Student: A tryptophan stands out at this site on an ester cyclase from Actinomycetota. The target sequence is: MAARSTGRVPGGLPEVPNHGSWVRGGAMTEENTRITRRVLDELFEQGNLDAADELIHRDFVNHEAPPDNPRGPEGLKETVSWLRGLWGPMRAEIEDEICEGDKVAARVTVHGHHVGAFLGKPPTGKEYAAEQIHIWRLEDGKVIEHWSVRDDLGQALQLGLLDG

The starting minibinder, 84 residues long, is: MTEEERQDRKYRRQPSAYILNNIKQLPVPPNLSEEDQEEFRRYKEEYERKAEEDAGNPDVPDESFDRLDELALEILKLQLKARQ

This is the structural model for those sequences.
């Protein structure tokens, strides 16, 4: 609990006041979080794949994607389309958000429904709420790299997929 | 699947097991029995071989996706067992 209360970065750099969030570097850091929030909202929740052409760098690499995933916006469009086939609209509730330099890190709770076949199991329609941590790197106002860790085991348990 | 159906899909199908994208990097849980640890290694090795064979192939048959999904599920079950 105490770690969330500081709002400071190492090295004593100036902090720009921002209601409801802590930011470093002023307008650039705030712009980066607005972009990553648009990725979550417009692509993953709303399924507006054309937004990827605005938000995603042409050299984008998703380190969590399968080996043959295309670079750039088309790669993210493929990932979003695929995941929405499994989970429908995915709503991300941001629990913590940290911005440093060209990176945004977010701890989120993602809500969705089991609407596609997953690990050989037919869709159950059950809702899940799974914690994930995402790290994005941005360049020239666009997302250029992505890493994540996800609680896949917890999600599978919530969906009842491990009972057999 | 017909040629027309393949061309009408904007984005290719993928096995759902690919959500567990980093399976080859997962450590064998050390608190499993020796038998379960060997099973975990065998499932990982088969998964990695099969995913490599399927990579870049637009015409992967459904049974190959089914096997990857089965292996991923068994890996998750062993991870659950290790947490208990």
């Amino acid at each position: 609990m105490a770690a969330r209360s500081t709002g400071r970065v190492p090295g004593g750099l100036p902090e720009v006041p921002n209601h409801g969030s802590w930011v470093r570097g002023g307008a650039m850091t705030e712009e980066n979080t607005r972009i990553t929030r648009r990725v979550l909202d417009e692509l993953f929740e709303q399924g507006n794949l054309d937004a990827a052409d605005e938000l995603i760098h042409r050299d984008f690499v998703n380190h969590e994607a399968p080996p043959d995933n295309p670079r750039g916006p088309e790669g993210l469009k493929e990932t979003v389309s695929w995941l929405r086939g499994l989970w429908g609209p995915m709503r991300a509730e941001i629990e913590d958000e940290i911005c440093e330099g060209d990176k945004v890190a977010a701890r989120v709770t993602v809500h969705g429904h089991h609407v596609g076949a997953f690990l050989g199991k037919p869709p159950t329609g059950k809702e899940y709420a799974a914690e994930q941590i995402h790290i994005w790197r941005l360049e020239d106002g666009k997302v250029i790299e992505h890493w994540s860790v996800r609680d896949d085991l917890g999600q599978a348990l919530q969906l009842g997929l491990l009972d057999g | 699947m017909t040629e027309e159906e393949r061309q009408d899909r904007k984005y290719r199908r993928q096995p759902s097991a690919y959500i567990l994208n980093n399976i080859k990097q997962l450590p064998v849980p050390p608190n499993l029995s020796e038998e379960d640890q060997e099973e975990f290694r065998r499932y990982k090795e088969e998964y990695e071989r099969k995913a490599e064979e399927d990579a870049g192939n637009p015409d992967v048959p459904d049974e190959s996706f089914d096997r990857l999904d089965e292996l991923a599920l068994e890996i998750l079950k062993l991870q659950l067992k290790a947490r208990q």

Tutor: Every structure and binding outcome we discuss is computed, not measured. Each round is compared with the reference, the best design so far, initially the starting one.

Student: Binder Y18 rests on target P66 and W82, D69 on target L119, and L80 on target L157 and L162. Would Y18F, D69G and L80I help or hurt the interaction?

Tutor: Hurt badly, by prediction. The binder shifts: F18 meets target E64, A65, T79 and W82, I80 adds target L153, and G69 only grazes target L119. Glycine may loosen the binder's third helix, but no swap is isolated.

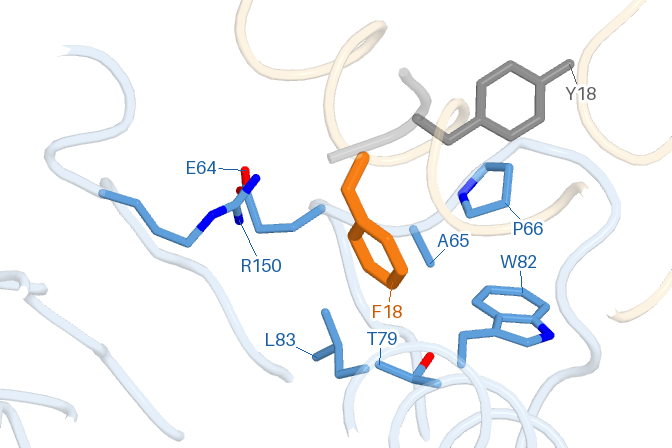
Y18F near target E64, P66 and W82, with the old side chain gray, the new one orange and target residues blue. In every panel, a dashed line is a polar contact in that particular model; the text goes by what most predictions agree on, which may be fewer bonds.

Student: Binder S16 touches target L86 and F118 and hydrogen-bonds to the target's L119 backbone; binder D59, in a loop, has no lasting contact. How should S16A with D59A rank?

Tutor: About level in predicted binding, so the reference stays. A16 just brushes target L119, while binder K10 gains a salt bridge to target E78 in a shifted pose. Gains may offset losses.

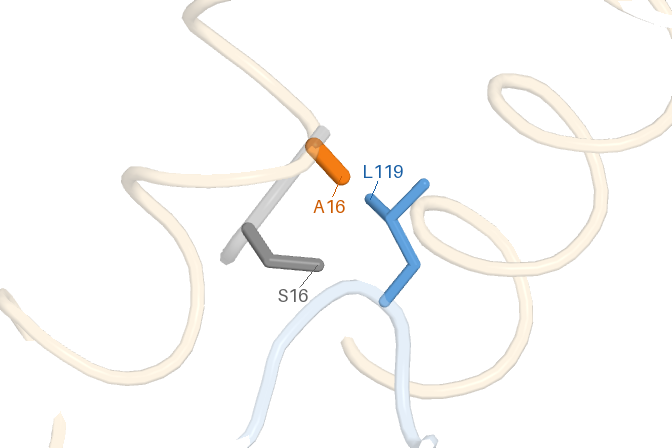
S16A beside target L119, with the old binder laid onto the new pose.

Student: Binder A17 skims target L119, L76 leans on target L153, and Q79 scarcely reaches that same leucine. Does the A17R, L76Y, Q79Y variant bind less or more avidly?

Tutor: About equally, as modelled, and it is not kept. R17 pairs with target D68, both tyrosines touch target L153, and Y76 also reaches target L119 and L162. This hydrophobic patch seems to have room for rings.

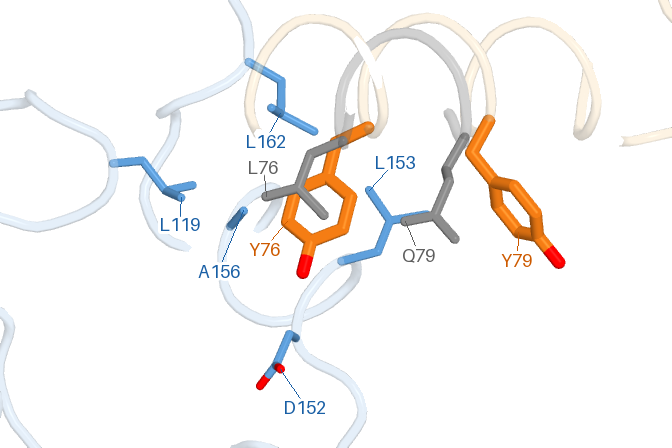
L76Y and Q79Y near target L119, L153 and L162.

Student: Would S16W and L76M help or hurt, replacing the serine by target F118 and the leucine on target L153?

Tutor: They are predicted to hurt. M76 spreads across target L119, D152, L153 and L162, but W16 finds no stable partner, and binder I19 leaves target W82 and L83. The bulky indole may not fit where serine sits.

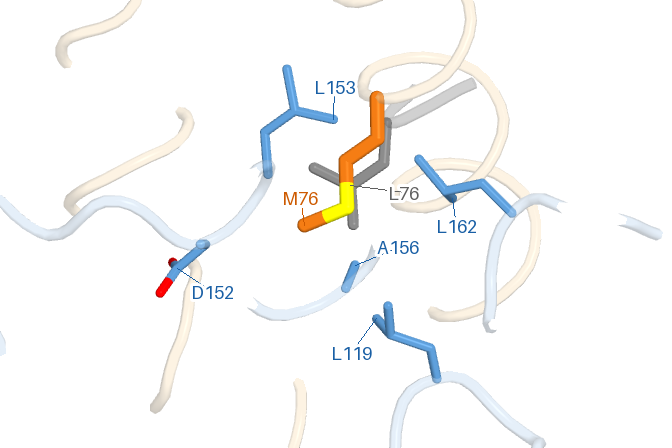
L76M among target L119, D152, L153 and L162.

Student: Binder L73 touches target L119, and K77 hydrogen-bonds to the target's G164 backbone. Where should L73P with K77L rank?

Tutor: Far below the reference in computed binding. L77 meets target L162 without that hydrogen bond, and P73 makes only glancing contact. Proline lacks a backbone NH and probably disrupts the third helix.

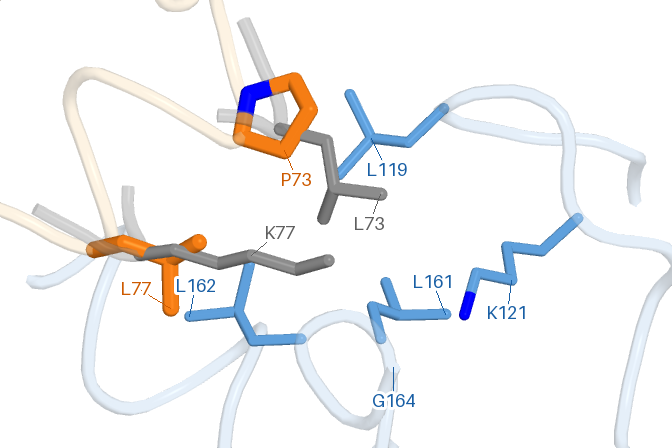
L73P and K77L near target L119, L162 and G164.

Student: Binder A72 grazes target L119, L73 rests on it, and L76 sits on target L153. Is binding less or more avid with A72V, L73K and L76I?

Tutor: Much less avid, the prediction says. V72 and K73 both contact target L119, the lysine bonding to its backbone, and I76 touches target L153 and L162. Those contacts don't explain the drop; perhaps two beta-branched residues strain the helix.

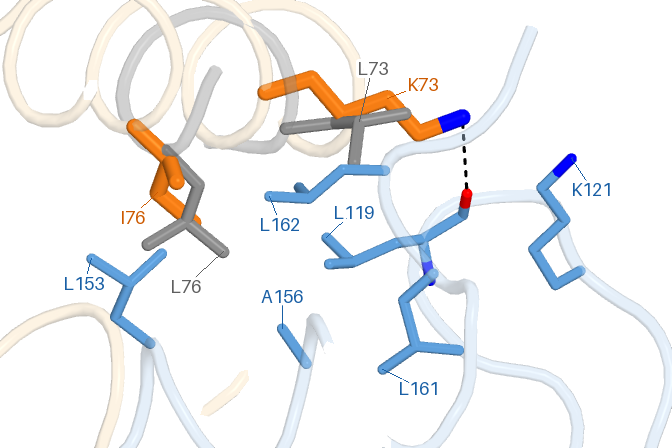
L73K and L76I near target L119, L153 and L162.

Student: Binder Q14 lies against target W82 with a backbone hydrogen bond, N21 touches target E64, and A72 skims target L119. Would Q14Y, N21K and A72H help or hurt?

Tutor: Hurt, as computed. Y14 covers target P66 and W82, K21 forms a salt bridge with target E64, and H72 meets target L119. These look favorable, so the cause is unclear, though the pose does move.

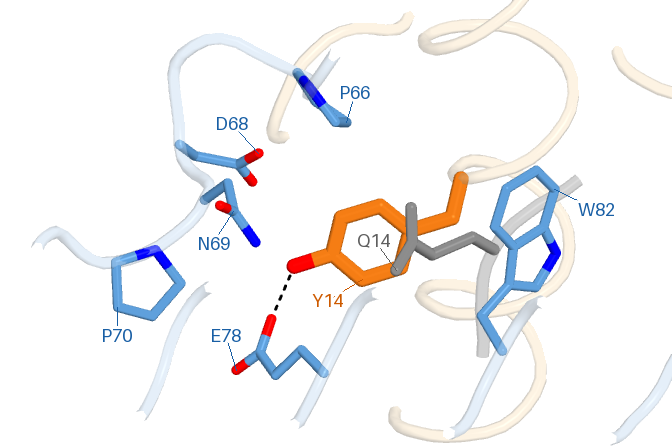
Q14Y beside target P66 and W82.

Student: Binder R12 has no regular partner, and D69 touches target L119. How should R12N with D69Y rank?

Tutor: Far below the reference, by prediction. N12 stays unengaged, and Y69 lies on target L119 and G120, while binder I19 loses target W82. A ring may sit awkwardly against that loop, or the arginine may matter indirectly.

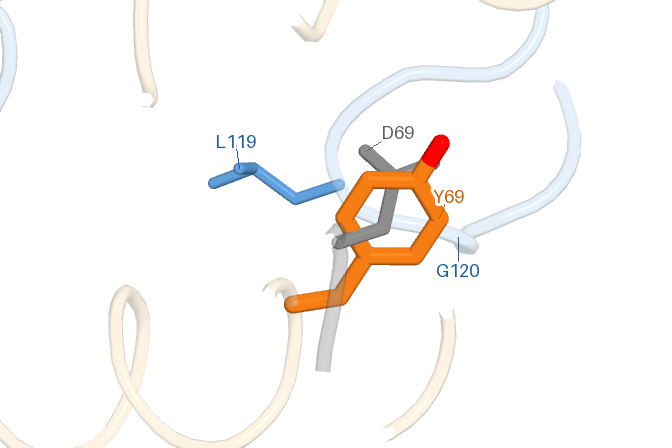
D69Y beside target L119 and G120.

Student: Binder I19 nestles among target W82, L83, L86, W87 and F118; A17 brushes target L119, and N21 meets target E64. Do A17S, I19L and N21D make binding less or more avid?

Tutor: Less avid in the model. S17 still hardly engages, and L19 keeps most neighbors but loses target L86. D21 pairs with target R150 yet sits close to target E64, so repulsion between the acids may outweigh the new salt bridge.

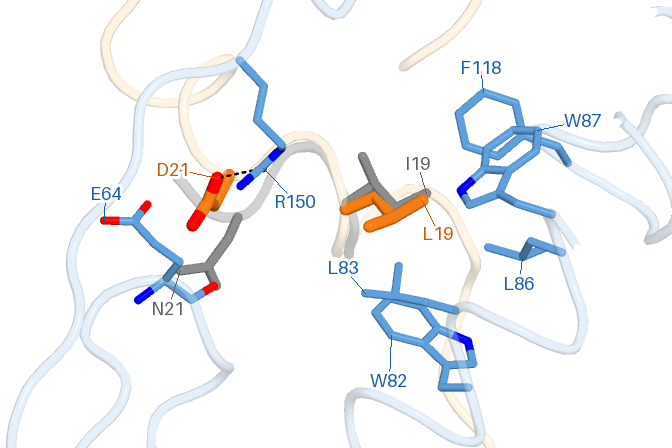
I19L and N21D near target E64, W82, F118 and R150.

Student: Would R12Q, N21D and L76R help or hurt? They replace the free arginine, the asparagine on target E64 and the leucine on target L153.

Tutor: The expected harm is large. No reliable pose emerges, so new contacts are unknown. An acid near target E64 and a charge amid the target's leucines are both plausible liabilities.

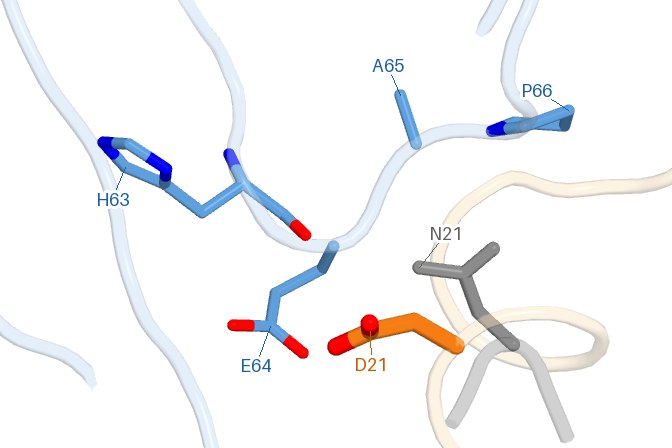
N21D near target H63 and E64, with the variant laid onto the earlier design's pose.

Student: How should R12M, Y18D and D69S rank, replacing that arginine, the tyrosine on target P66 and W82, and the aspartate on target L119?

Tutor: Far below the reference in predicted binding, with the binder's placement uncertain. Aspartate at binder position 18 would put a charge against nonpolar rings, which could contribute.

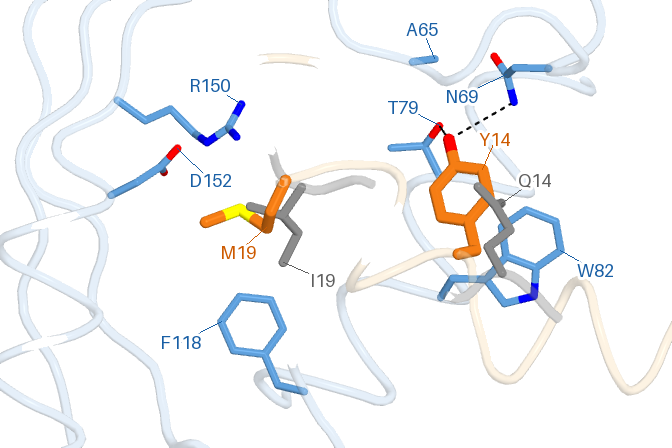
I19M and Q14Y near target T79, W82, F118 and D152.

Student: That variant has three swaps, as does this one: Q14Y, I19M and D69V. Binder Q14 touches target W82, I19 fills the hydrophobic cluster beside it, and D69 meets target L119. Less avid or more?

Tutor: Much less, as modelled. Y14 hydrogen-bonds to target N69 and T79, and V69 stays on target L119, but M19 touches only target F118 and D152. Binder Y18 also leaves target W82, so poorer packing there may contribute.

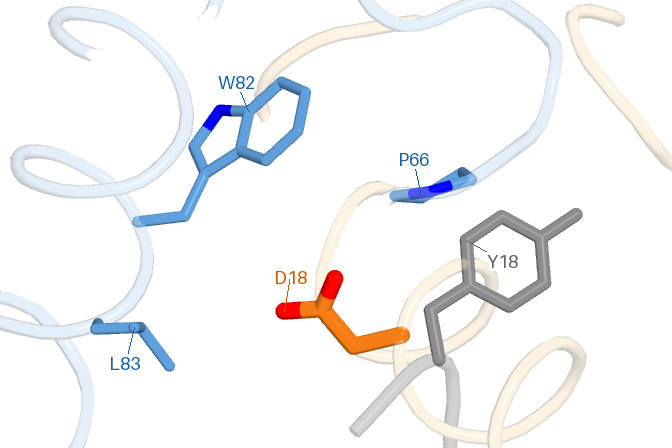
Y18D near target P66, W82 and L83.

Student: Binder L20 touches target D152, L76 touches target L153, and R12 is unengaged. Would R12H, L20R and L76V help or hurt?

Tutor: Hurt greatly, by prediction, leaving no trustworthy pose. Valine shortens a hydrophobic contact and suits helices less well, but the blame cannot be divided among the swaps.

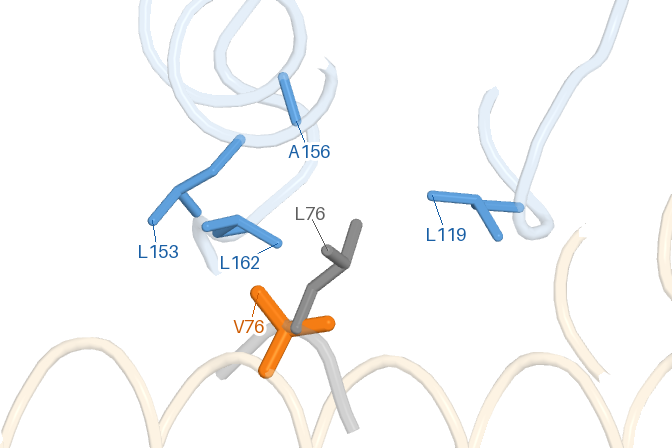
L76V near target L119, L153 and L162.

Student: Binder Q14 hydrogen-bonds with target W82, and K77 with target G164. Where should Q14F with K77W rank?

Tutor: Far below the reference in computed binding. The complex is too uncertain to read contacts from; two large rings may be hard to accommodate.

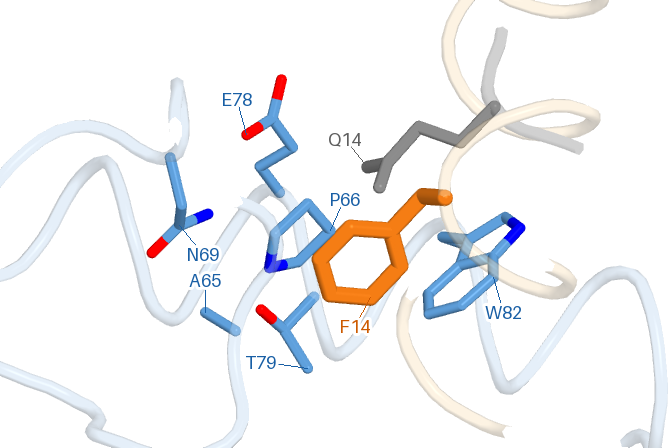
Q14F near target P66 and W82, with the variant laid onto the earlier design's pose.

Student: Q14M replaces the glutamine on target W82, and S16A the serine touching target L86, F118 and L119. Does this variant bind less or more avidly?

Tutor: More avidly, by prediction, and it becomes the reference. M14 lies against target P66 and W82, while A16 barely reaches target L119. The pose shifts, and binder K10 and R13 form salt bridges with target E78 and D68. Since S16A is about neutral alongside D59A, the flexible, nonpolar methionine is the likelier contributor, though it is never tried alone.

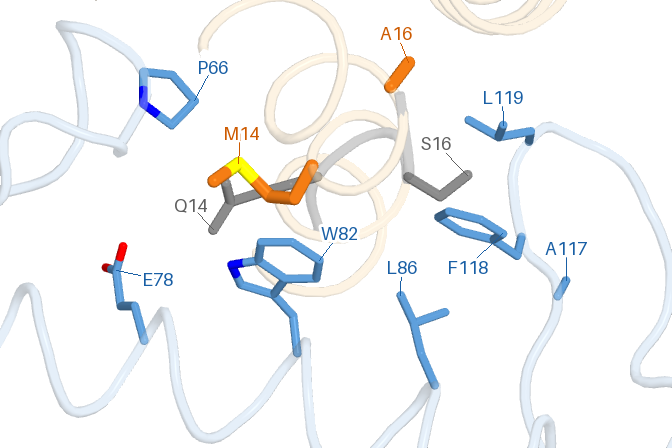
Q14M and S16A near target P66, W82 and L119.

Student: In this reference, binder P15 touches target W82, L86 and F118, and A17 grazes target P66. Binder Y18 meets target E64 and W82, with a backbone hydrogen bond to target R150. Would P15E, A17T and Y18I help or hurt?

Tutor: They are predicted to help, and all are kept. E15 retains target W82 and F118 and bonds to the target's L119 backbone. T17 settles on target A65 and P66, and I18 keeps the tyrosine's contacts while adding packing against target R150. Binder N21 and N22 gain hydrogen bonds to the backbones of target H63 and R150. Together the swaps may seat the first helix more snugly.

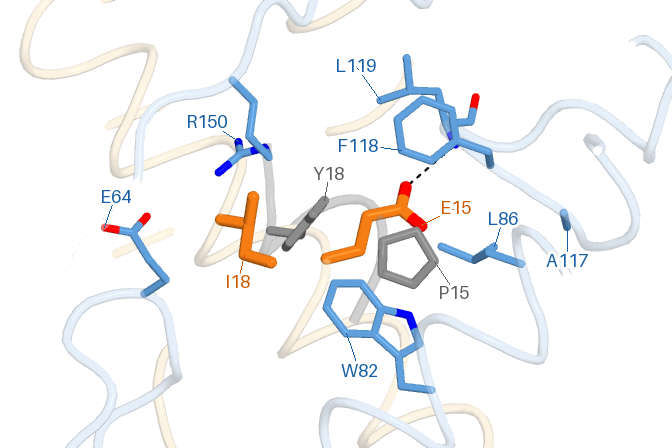
Y18I and P15E near target E64, W82, F118, L119 and R150.

Student: Which design comes out best overall?

Tutor: The one carrying Q14M, P15E, S16A, A17T and Y18I. It is predicted to bind far better than the start, with a confidently modelled interface. Its sequence is: MTEEERQDRKYRRMEATIILNNIKQLPVPPNLSEEDQEEFRRYKEEYERKAEEDAGNPDVPDESFDRLDELALEILKLQLKARQ

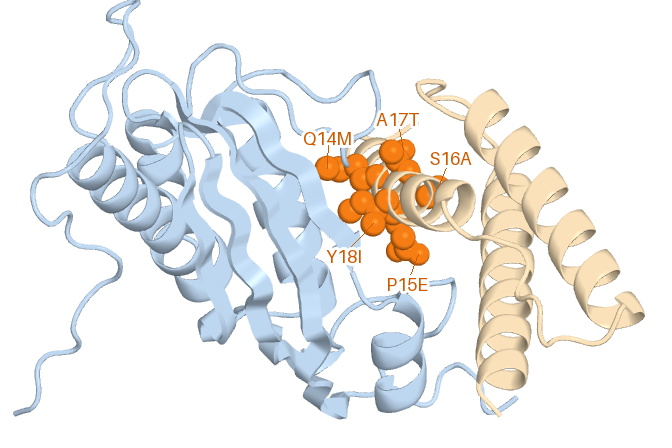
The whole final complex, target pale blue and binder pale orange, with side chains that differ from the start as orange spheres.

Student: What does this target want from a binder?

Tutor: The predictions favor a first helix that surrounds target W82 with binder Y11, M14, E15 and I18, with aliphatic side chains at 14 and 18, a small residue at 16, and threonine at 17 against target P66. Polar contacts ring that core: basic residues at binder 10 and 13 for target E78 and D68, and hydrogen bonds from binder 15, 21 and 22 to the target's backbone.

On the third helix, they favor keeping binder D69 and K77, plus leucines at 73, 76 and 80 facing target L119, L153, L157 and L162. They argue against proline, glycine or added beta-branching in that helix, aromatics at binder 14, bulk at 16, acids at 18 or 21, and replacing binder R12 or I19. Each warning comes from combined swaps, so it remains an inference.